# Fitting a helical minibinder to a Ruminococcus DUF1893 protein

The surface covered by this minibinder lies near the N-terminus of its target, a DUF1893 domain-containing protein from Ruminococcus. It comprises one face of a helix and a neighbouring hairpin of strands, which the binder meets with its first two helices.

Target sequence: MITEMTYARQMLSIGGYKLVVCAKDSVHVSEDSGLDSLLSLVGEDTWIGAAAADKVVGKAAAMLFVLLRVKSLYAEVITETAKAVLEAQGIECVYGTLVERLIDADGKVCPSELAVENVVDPSDAPAALK

Starting binder: GLSPEEAEEVEIELNRLQLEEATKRLKNAMRKIKEVRNSSSPKDKKAYRRYRKAYRVEYKALKKLAKRSPKFADAVEKAIKEAKEIANQ

Structure prediction before any mutation:
């Protein structure tokens, strides 16, 4: 018997997904690298207490996971700010690589990270991202 | 690290645990589908779509496991047959 977090990590690594959210009676998966898939889950009680796995977690994604009220998260890559957001809410977080910021090949900060740069309350993140 | 033999043993154990969890989740999804499939309530129709999606995700995970590790192919086929039979109970 394995934990839901371990199962989500396996689906992420060998299932070809970039996002996995495992609840007791439901599962969400996405192959997309953007936040639209995760945003689509906001406002549903389905994901309370879920275990999630994600390839890349910045502050924007972290705030959305807080709104879902997930219990735990595995991130292959996570930013320092995202880690702080999750820890402040008591969400168990395991990660492979900790980085300061999400930067593209041109050295520019990810647009979603810029969009939430000054967001403090996670409840304001969905509006900032739309 | 691990010797080649030890790495193979770890891989087999991880696949066995994945088989166990995906099978449990597949069967649970079918039970949930059965509970709501004949309801006209909007809430149950939304739940039905969620449970169907869960079933398809776990089914695909099991099929990928069988393709990745042929040693598990018979066990995967058995799990899928058992889950489908739940619909008929």
């Amino acid at each position: 018997m394995i934990t839901e977090m371990t199962y989500a990590r396996q689906m992420l690594s060998i299932g070809g997904y970039k996002l996995v959210v495992c609840a007791k009676d439901s599962v969400h998966v996405s192959e997309d690298s953007g936040l639209d898939s995760l945003l689509s889950l906001v406002g549903e009680d389905t994901w309370i207490g879920a275990a999630a796995a994600d390839k890349v977690v910045g502050k924007a994604a972290a705030m959305l996971f807080v709104l879902l009220r997930v219990k735990s998260l595995y991130a292959e890559v996570i930013t320092e700010t995202a880690k702080a957001v999750l820890e402040a809410q008591g969400i168990e977080c395991v990660y492979g690589t900790l980085v300061e910021r999400l930067i593209d090949a041109d050295g520019k900060v990810c647009p979603s990270e810029l969009a939430v740069e000054n967001v403090v309350d996670p409840s304001d993140a969905p509006a900032a991202l739309k | 690290g691990l010797s080649p033999e030890e790495a193979e043993e770890v891989e087999i154990e991880l696949n066995r645990l994945q088989l166990e969890e995906a099978t449990k989740r597949l069967k649970n999804a079918m039970r949930k589908i059965k509970e709501v499939r004949n309801s006209s309530s909007p809430k149950d129709k939304k739940a039905y779509r969620r449970y169907r999606k869960a079933y398809r995700v776990e089914y695909k995970a099991l099929k990928k496991l069988a393709k990745r590790s042929p040693k598990f192919a018979d066990a995967v086929e058995k799990a899928i047959k058992e889950a489908k039979e739940i619909a008929n109970q």

Every structure and effect described here is computed, with outcomes judged at the modelled interface rather than measured. Each variant is compared with the working design, the best one so far, and all replacements are in the binder.

## A54K

A54, on helix 2, grazes target D25, S26 and V27. What happens with lysine here?

Prediction: Affinity is expected to fall sharply, and no reliable binding arrangement emerges. A long, charged side chain probably cannot be accommodated so close to the hairpin.

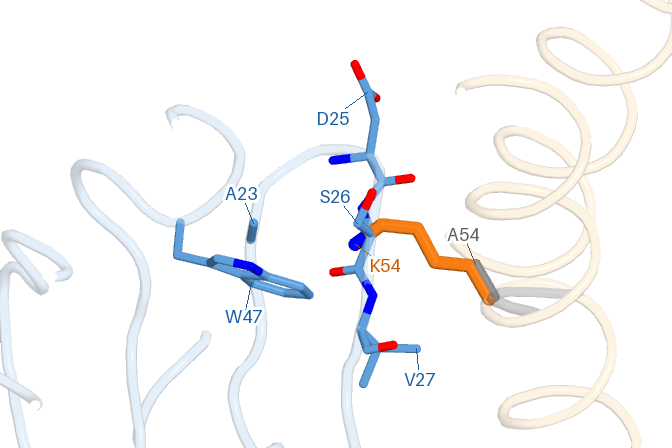
A54K, overlaid on the earlier pose near target D25, S26 and V27, with the old side chain gray, the new one orange and target residues blue. Throughout, dashed lines are the polar contacts of just the one model drawn; the text goes by what most predictions agree on, which may be fewer bonds.

## E21I, A22S and K60I

On helix 1, E21 rests against target I2 and Y7, and A22 against Y7. K60, on helix 2, skims target Y17 and E31. How does this trio fare?

Prediction: Expected affinity holds steady. I21 keeps the glutamate's partners, while S22 and I60 make only faint contact. Position 21 seems able to pack without a charge.

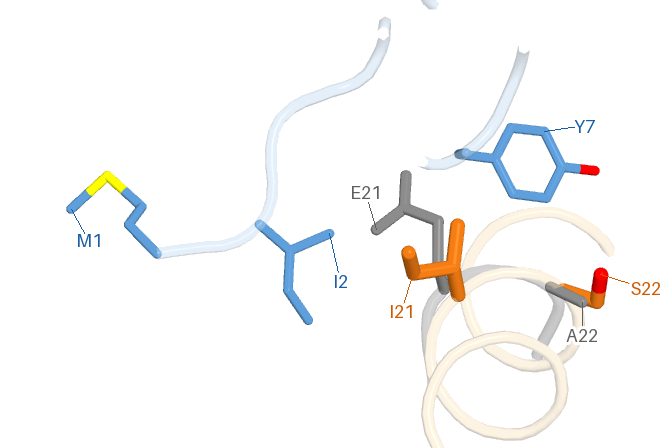
E21I and A22S beside target M1, I2 and Y7.

## E21Q and A22L

E21 and A22 both lean on target Y7, with E21 also reaching I2. What do an amide and a larger hydrophobe do?

Prediction: The pair is expected to reduce affinity. Q21 retains its partners, but L22 hardly meets Y7, and binder R25 loses its salt bridge to target E4. Leucine may fit poorly, though neither replacement is tested alone.

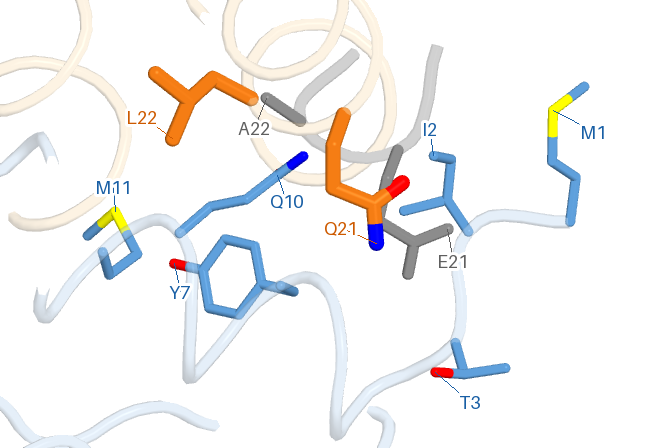
E21Q and A22L near target I2, T3 and Y7.

## L14V

L14, on helix 1, just brushes target Q10. Does a shorter, branched side chain matter?

Prediction: Predicted affinity is essentially unchanged. V14 lightly touches target Q10 and I14, so probably little packing is at stake in this pose.

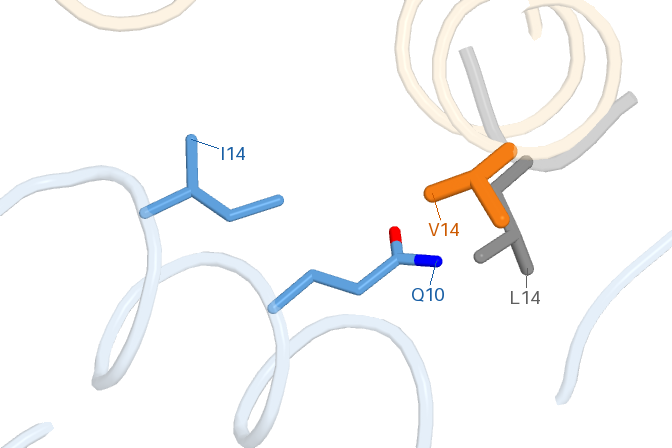
L14V beside target Q10 and I14.

## L14S, K32Q and R50H

L14 lies near target Q10, while K32 on helix 1 forms a salt bridge with target D25. R50, on helix 2, hydrogen-bonds to target S26 and packs against it and T46. What follows from replacing all three?

Prediction: Predicted affinity falls. S14 remains peripheral, Q32 cannot form the salt bridge, and H50 keeps only T46. The lost polar links to the hairpin are a plausible cause.

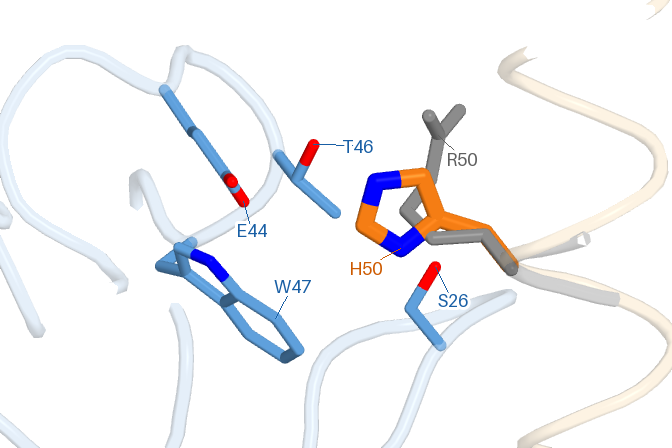
R50H near target S26, T46 and W47.

## L17N

L17, on helix 1, lies against target I2. How does a polar residue compare?

Prediction: Predicted affinity rises, and L17N enters the working design. N17 still packs against I2, so the contacts leave the gain unexplained.

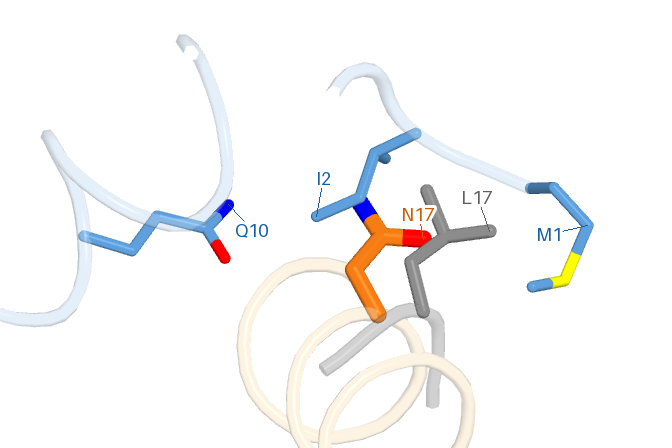
L17N near target M1, I2 and Q10.

## R25K

R25, on helix 1, pairs with target E4, packs against Y7 and C22, and hydrogen-bonds to the backbone of A23 and S26. What is the effect of another positive residue?

Prediction: Expected affinity drops steeply, with no dependable pose. Charge alone appears insufficient: lysine lacks the flat guanidinium group that lets arginine donate hydrogen bonds in several directions.

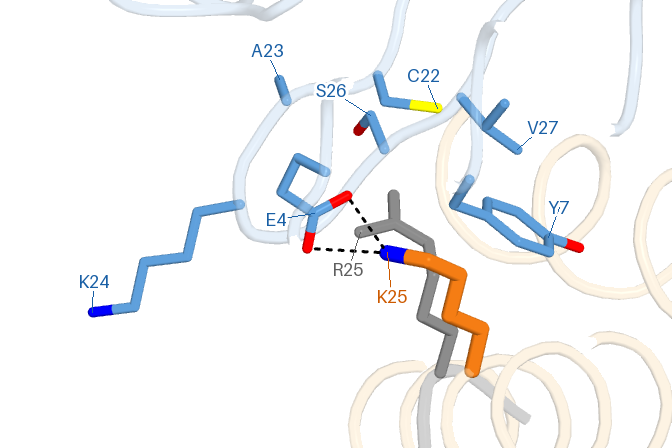
R25K among target E4, Y7, C22, A23 and S26.

## R25L and K64V

R25 links the target's helix and hairpin, while K64 on helix 2 hydrogen-bonds to the backbone of target G15. How do hydrophobic replacements fare?

Prediction: They are expected to reduce affinity greatly, and the binder's placement becomes uncertain. Neither side chain can donate a hydrogen bond, although their separate costs are unknown.

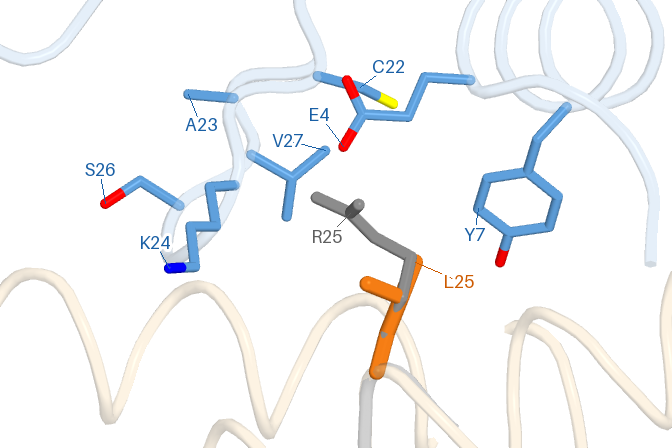
R25L, overlaid on the earlier pose near target E4, Y7, A23 and S26.

## R25F, N28D and R68P

Beside R25 and its contacts with target E4, Y7 and the hairpin, N28 hydrogen-bonds to target D25. R68, on helix 2, grazes target I14. What does this combination do?

Prediction: Predicted affinity falls far, and no convincing complex forms. Each replacement could contribute: phenylalanine lacks arginine's donors, aspartate may repel D25, and proline can disrupt a helix.

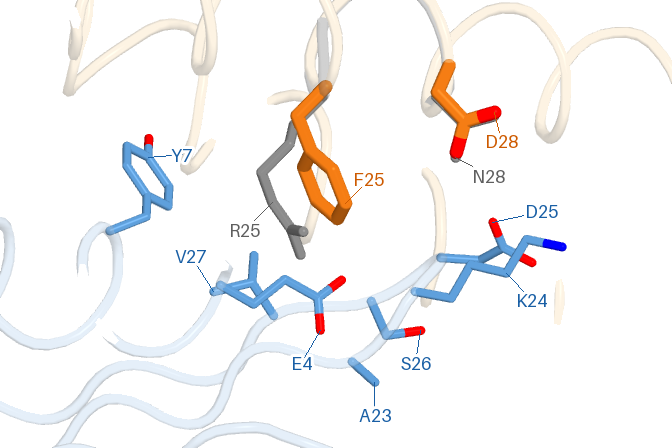
R25F and N28D, overlaid on the earlier pose near target Y7, A23 and D25.

## E21D, K60S and K64E

E21 packs against target I2 and Y7, K60 skims Y17, and K64 bonds to the G15 backbone. What comes of two shortenings and a charge reversal?

Prediction: A large loss of affinity is expected, and the pose is unresolved. Aspartate offers less packing surface, and glutamate cannot donate to a backbone carbonyl. Either might matter.

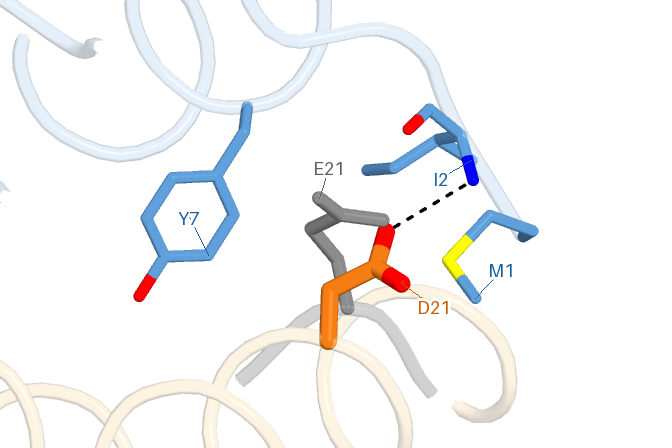
E21D beside target M1, I2 and Y7.

## Q18F and K53N

Q18, on helix 1, contacts target I14, and K53, on helix 2, hydrogen-bonds to target H28. How do an aromatic ring and a short amide compare?

Prediction: Together they are expected to enhance affinity, and both join the working design. F18 spreads across target Y7, Q10, M11 and I14, while N53 bonds to the backbone of target V27. Covering that largely nonpolar helix face probably helps, though the credit cannot be divided.

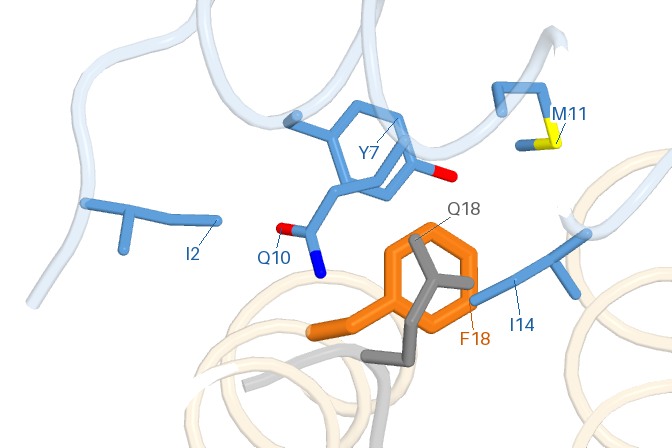
Q18F against target Y7, Q10, M11 and I14.

## N15T, R25I and A54V

N15, on helix 1, brushes target Q10 and I14. R25 engages target E4, Y7 and A23, and A54 sits near the hairpin. What do three branched residues bring?

Prediction: Predicted affinity declines. T15 stays marginal, V54 packs on target S26 and V27, and I25 keeps only Y7. Binder N28 and K32 also release target D25. Losing arginine's polar contacts is a likely contributor, although a pose survives here.

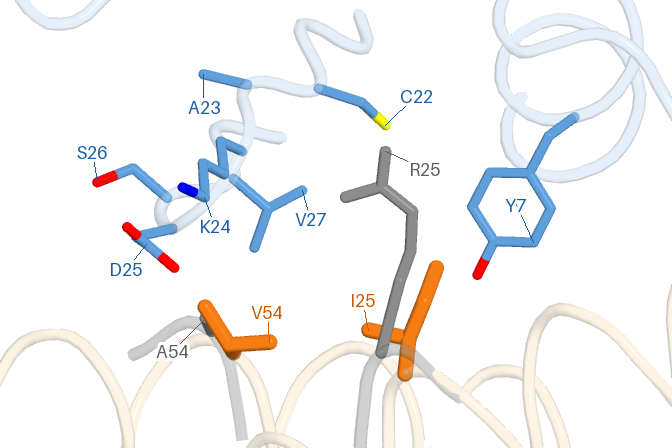
R25I and A54V near target Y7, A23, S26 and V27.

## A54V and K71V

A54 only grazes the hairpin, and K71 on helix 3 has no consistent target partner. What does valine do at each?

Prediction: Expected affinity stays about level, so neither is kept. V54 packs against target S26 and V27, while V71 remains unengaged. New hydrogen bonds elsewhere may offset lost contacts with target E4 and D25. Valine's neutrality here also points toward R25I or N15T for the previous decline.

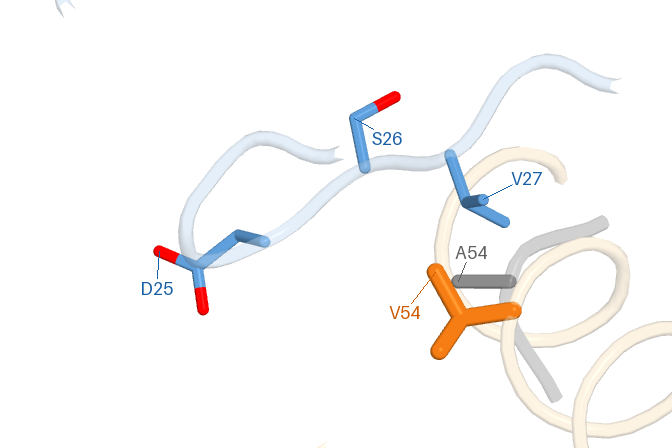
A54V beside target D25, S26 and V27.

## N17I, A54V and E58N

N17 rests on target I2, A54 borders the hairpin, and E58 on helix 2 hydrogen-bonds to target Y7. How does this set perform?

Prediction: Predicted affinity rises, and the working design takes all three. I17 packs against target T6, V54 against S26, and N58 preserves the bond to Y7. Binder E11 and L14 gain contacts with target Q10, and L14 with T6, suggesting that helix 1 seats more snugly. No single replacement can claim the gain, which comes despite R25 losing its salt bridge to target E4.

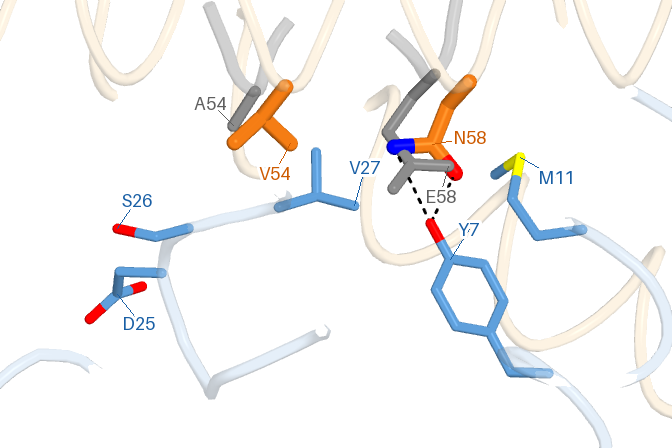
A54V and E58N near target Y7, M11, S26 and V27.

## A61G

A61, on helix 2, packs against target M11. What happens without its methyl group?

Prediction: Little change in affinity is expected, and alanine stays. G61 only skims target M11 and I14, and binder E21 now lies near the like-charged target E4. The methyl contact seems to contribute little.

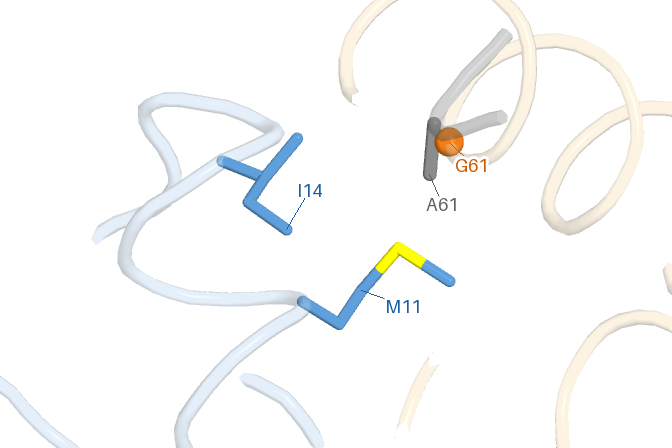
A61G beside target M11 and I14.

## F18D

F18 covers target Y7, Q10, M11 and I14. How does aspartate behave there?

Prediction: Predicted affinity plunges, and the binder has no trustworthy placement. Aspartate probably both forfeits the ring's packing and puts a charge against nonpolar surface.

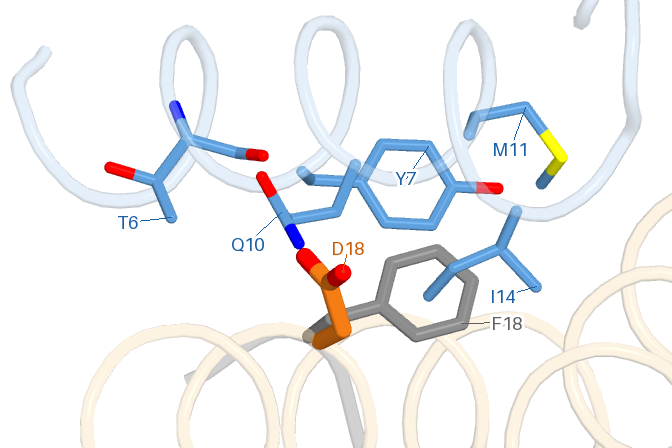
F18D, overlaid on the earlier pose near target Y7, Q10, M11 and I14.

## A61F and K64I

A61 touches target M11, while K64 packs on I14 and bonds to the G15 backbone. What does more hydrophobic bulk do?

Prediction: It is expected to reduce affinity. F61 contacts target Y7, Q10, M11 and I14, and I64 packs on I14 and G15 without the hydrogen bond. Binder E11 and L14 lose their hold on the target helix. The new ring may compete with binder F18 for the same patch.

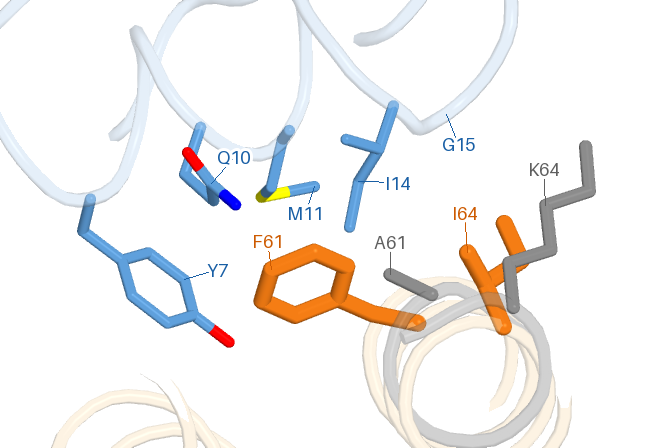
A61F and K64I near target M11, I14 and G15.

## F18L and V54M

F18 lies across the target helix, and V54 against target S26. How do leucine and methionine compare?

Prediction: Expected affinity goes down. L18 keeps the ring's partners and M54 reaches target D25, S26 and V27, but binder E11, L14 and V57 lose contacts with the target helix. A smaller residue at 18 or a longer one at 54 could unsettle the fit.

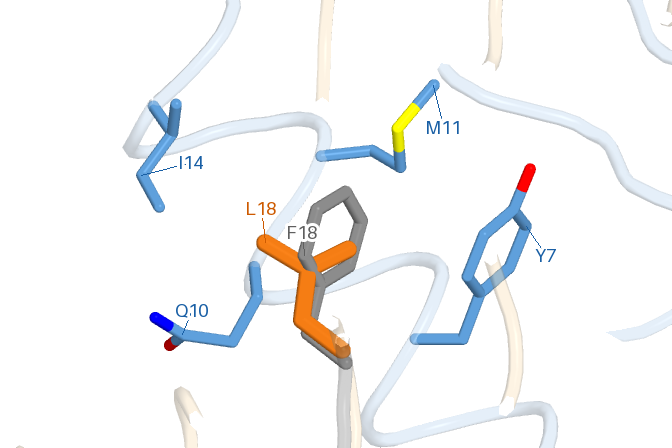
F18L against target Y7, Q10, M11 and I14.

## A61F

A61 rests on target M11. What does phenylalanine do with K64 left in place?

Prediction: Predicted affinity falls steeply. F61 packs on target Q10, M11 and I14, but binder E11 and L14 again lose contacts, and F18 gains one with target I2. The ring probably displaces helix 1, and the return of the salt bridge between binder R25 and target E4 does not compensate.

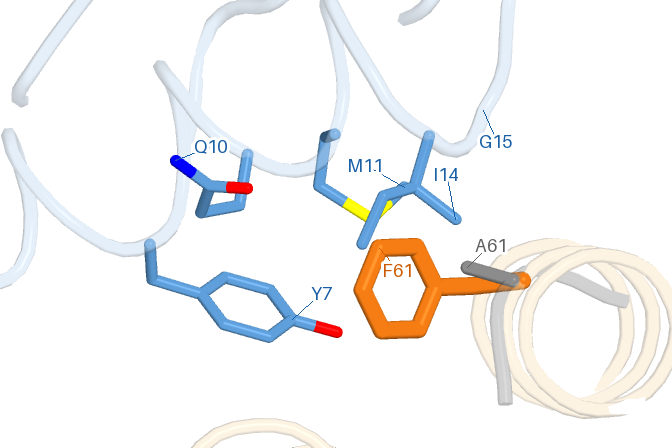
A61F near target Q10, M11 and I14.

## The resulting design

The best design overall comes from the N17I, A54V and E58N variant. Relative to the start it carries L17I, Q18F, K53N, A54V and E58N, with a confidently modelled interface and much higher predicted affinity.

Final binder: GLSPEEAEEVEIELNRIFLEEATKRLKNAMRKIKEVRNSSSPKDKKAYRRYRNVYRVNYKALKKLAKRSPKFADAVEKAIKEAKEIANQ

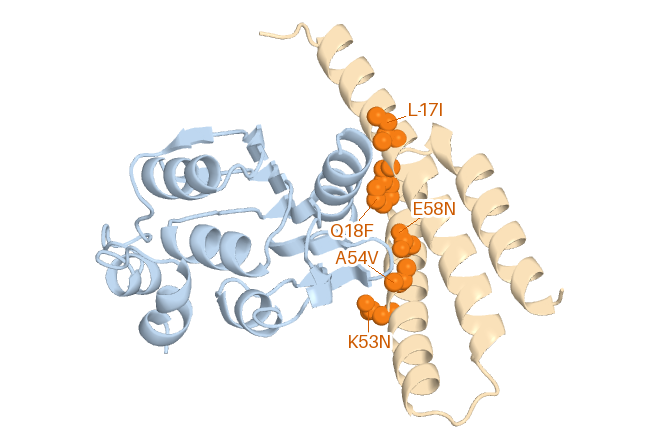
The whole final complex, with the target pale blue, the binder pale orange and side chains that differ from the start as orange spheres.

## What this target wants from a binder

On the target helix, the predictions favor a large hydrophobe at binder position 18, ideally phenylalanine among those tried, covering Y7, Q10, M11 and I14. They favor a small residue at binder 61, alanine or glycine. Avoid aspartate at 18 and a second ring at 61.

Between helix and hairpin, they favor arginine at binder 25, packing on target Y7 and bonding to the A23 backbone. Every variant replacing it loses predicted affinity, even with lysine, although its salt bridge appears dispensable.

Along the hairpin, they favor alanine or valine at binder 54 and disfavor lysine. Binder V57 packs against target M11, V27 and V29.

Polar side chains complete the modelled interface: binder R50, N53 and K64 bond to the target backbone, N58 to target Y7, and E11 and N15 to target Q10. Their individual worth is untested, but the predictions favor keeping this arrangement over adding bulk merely to touch more of the target.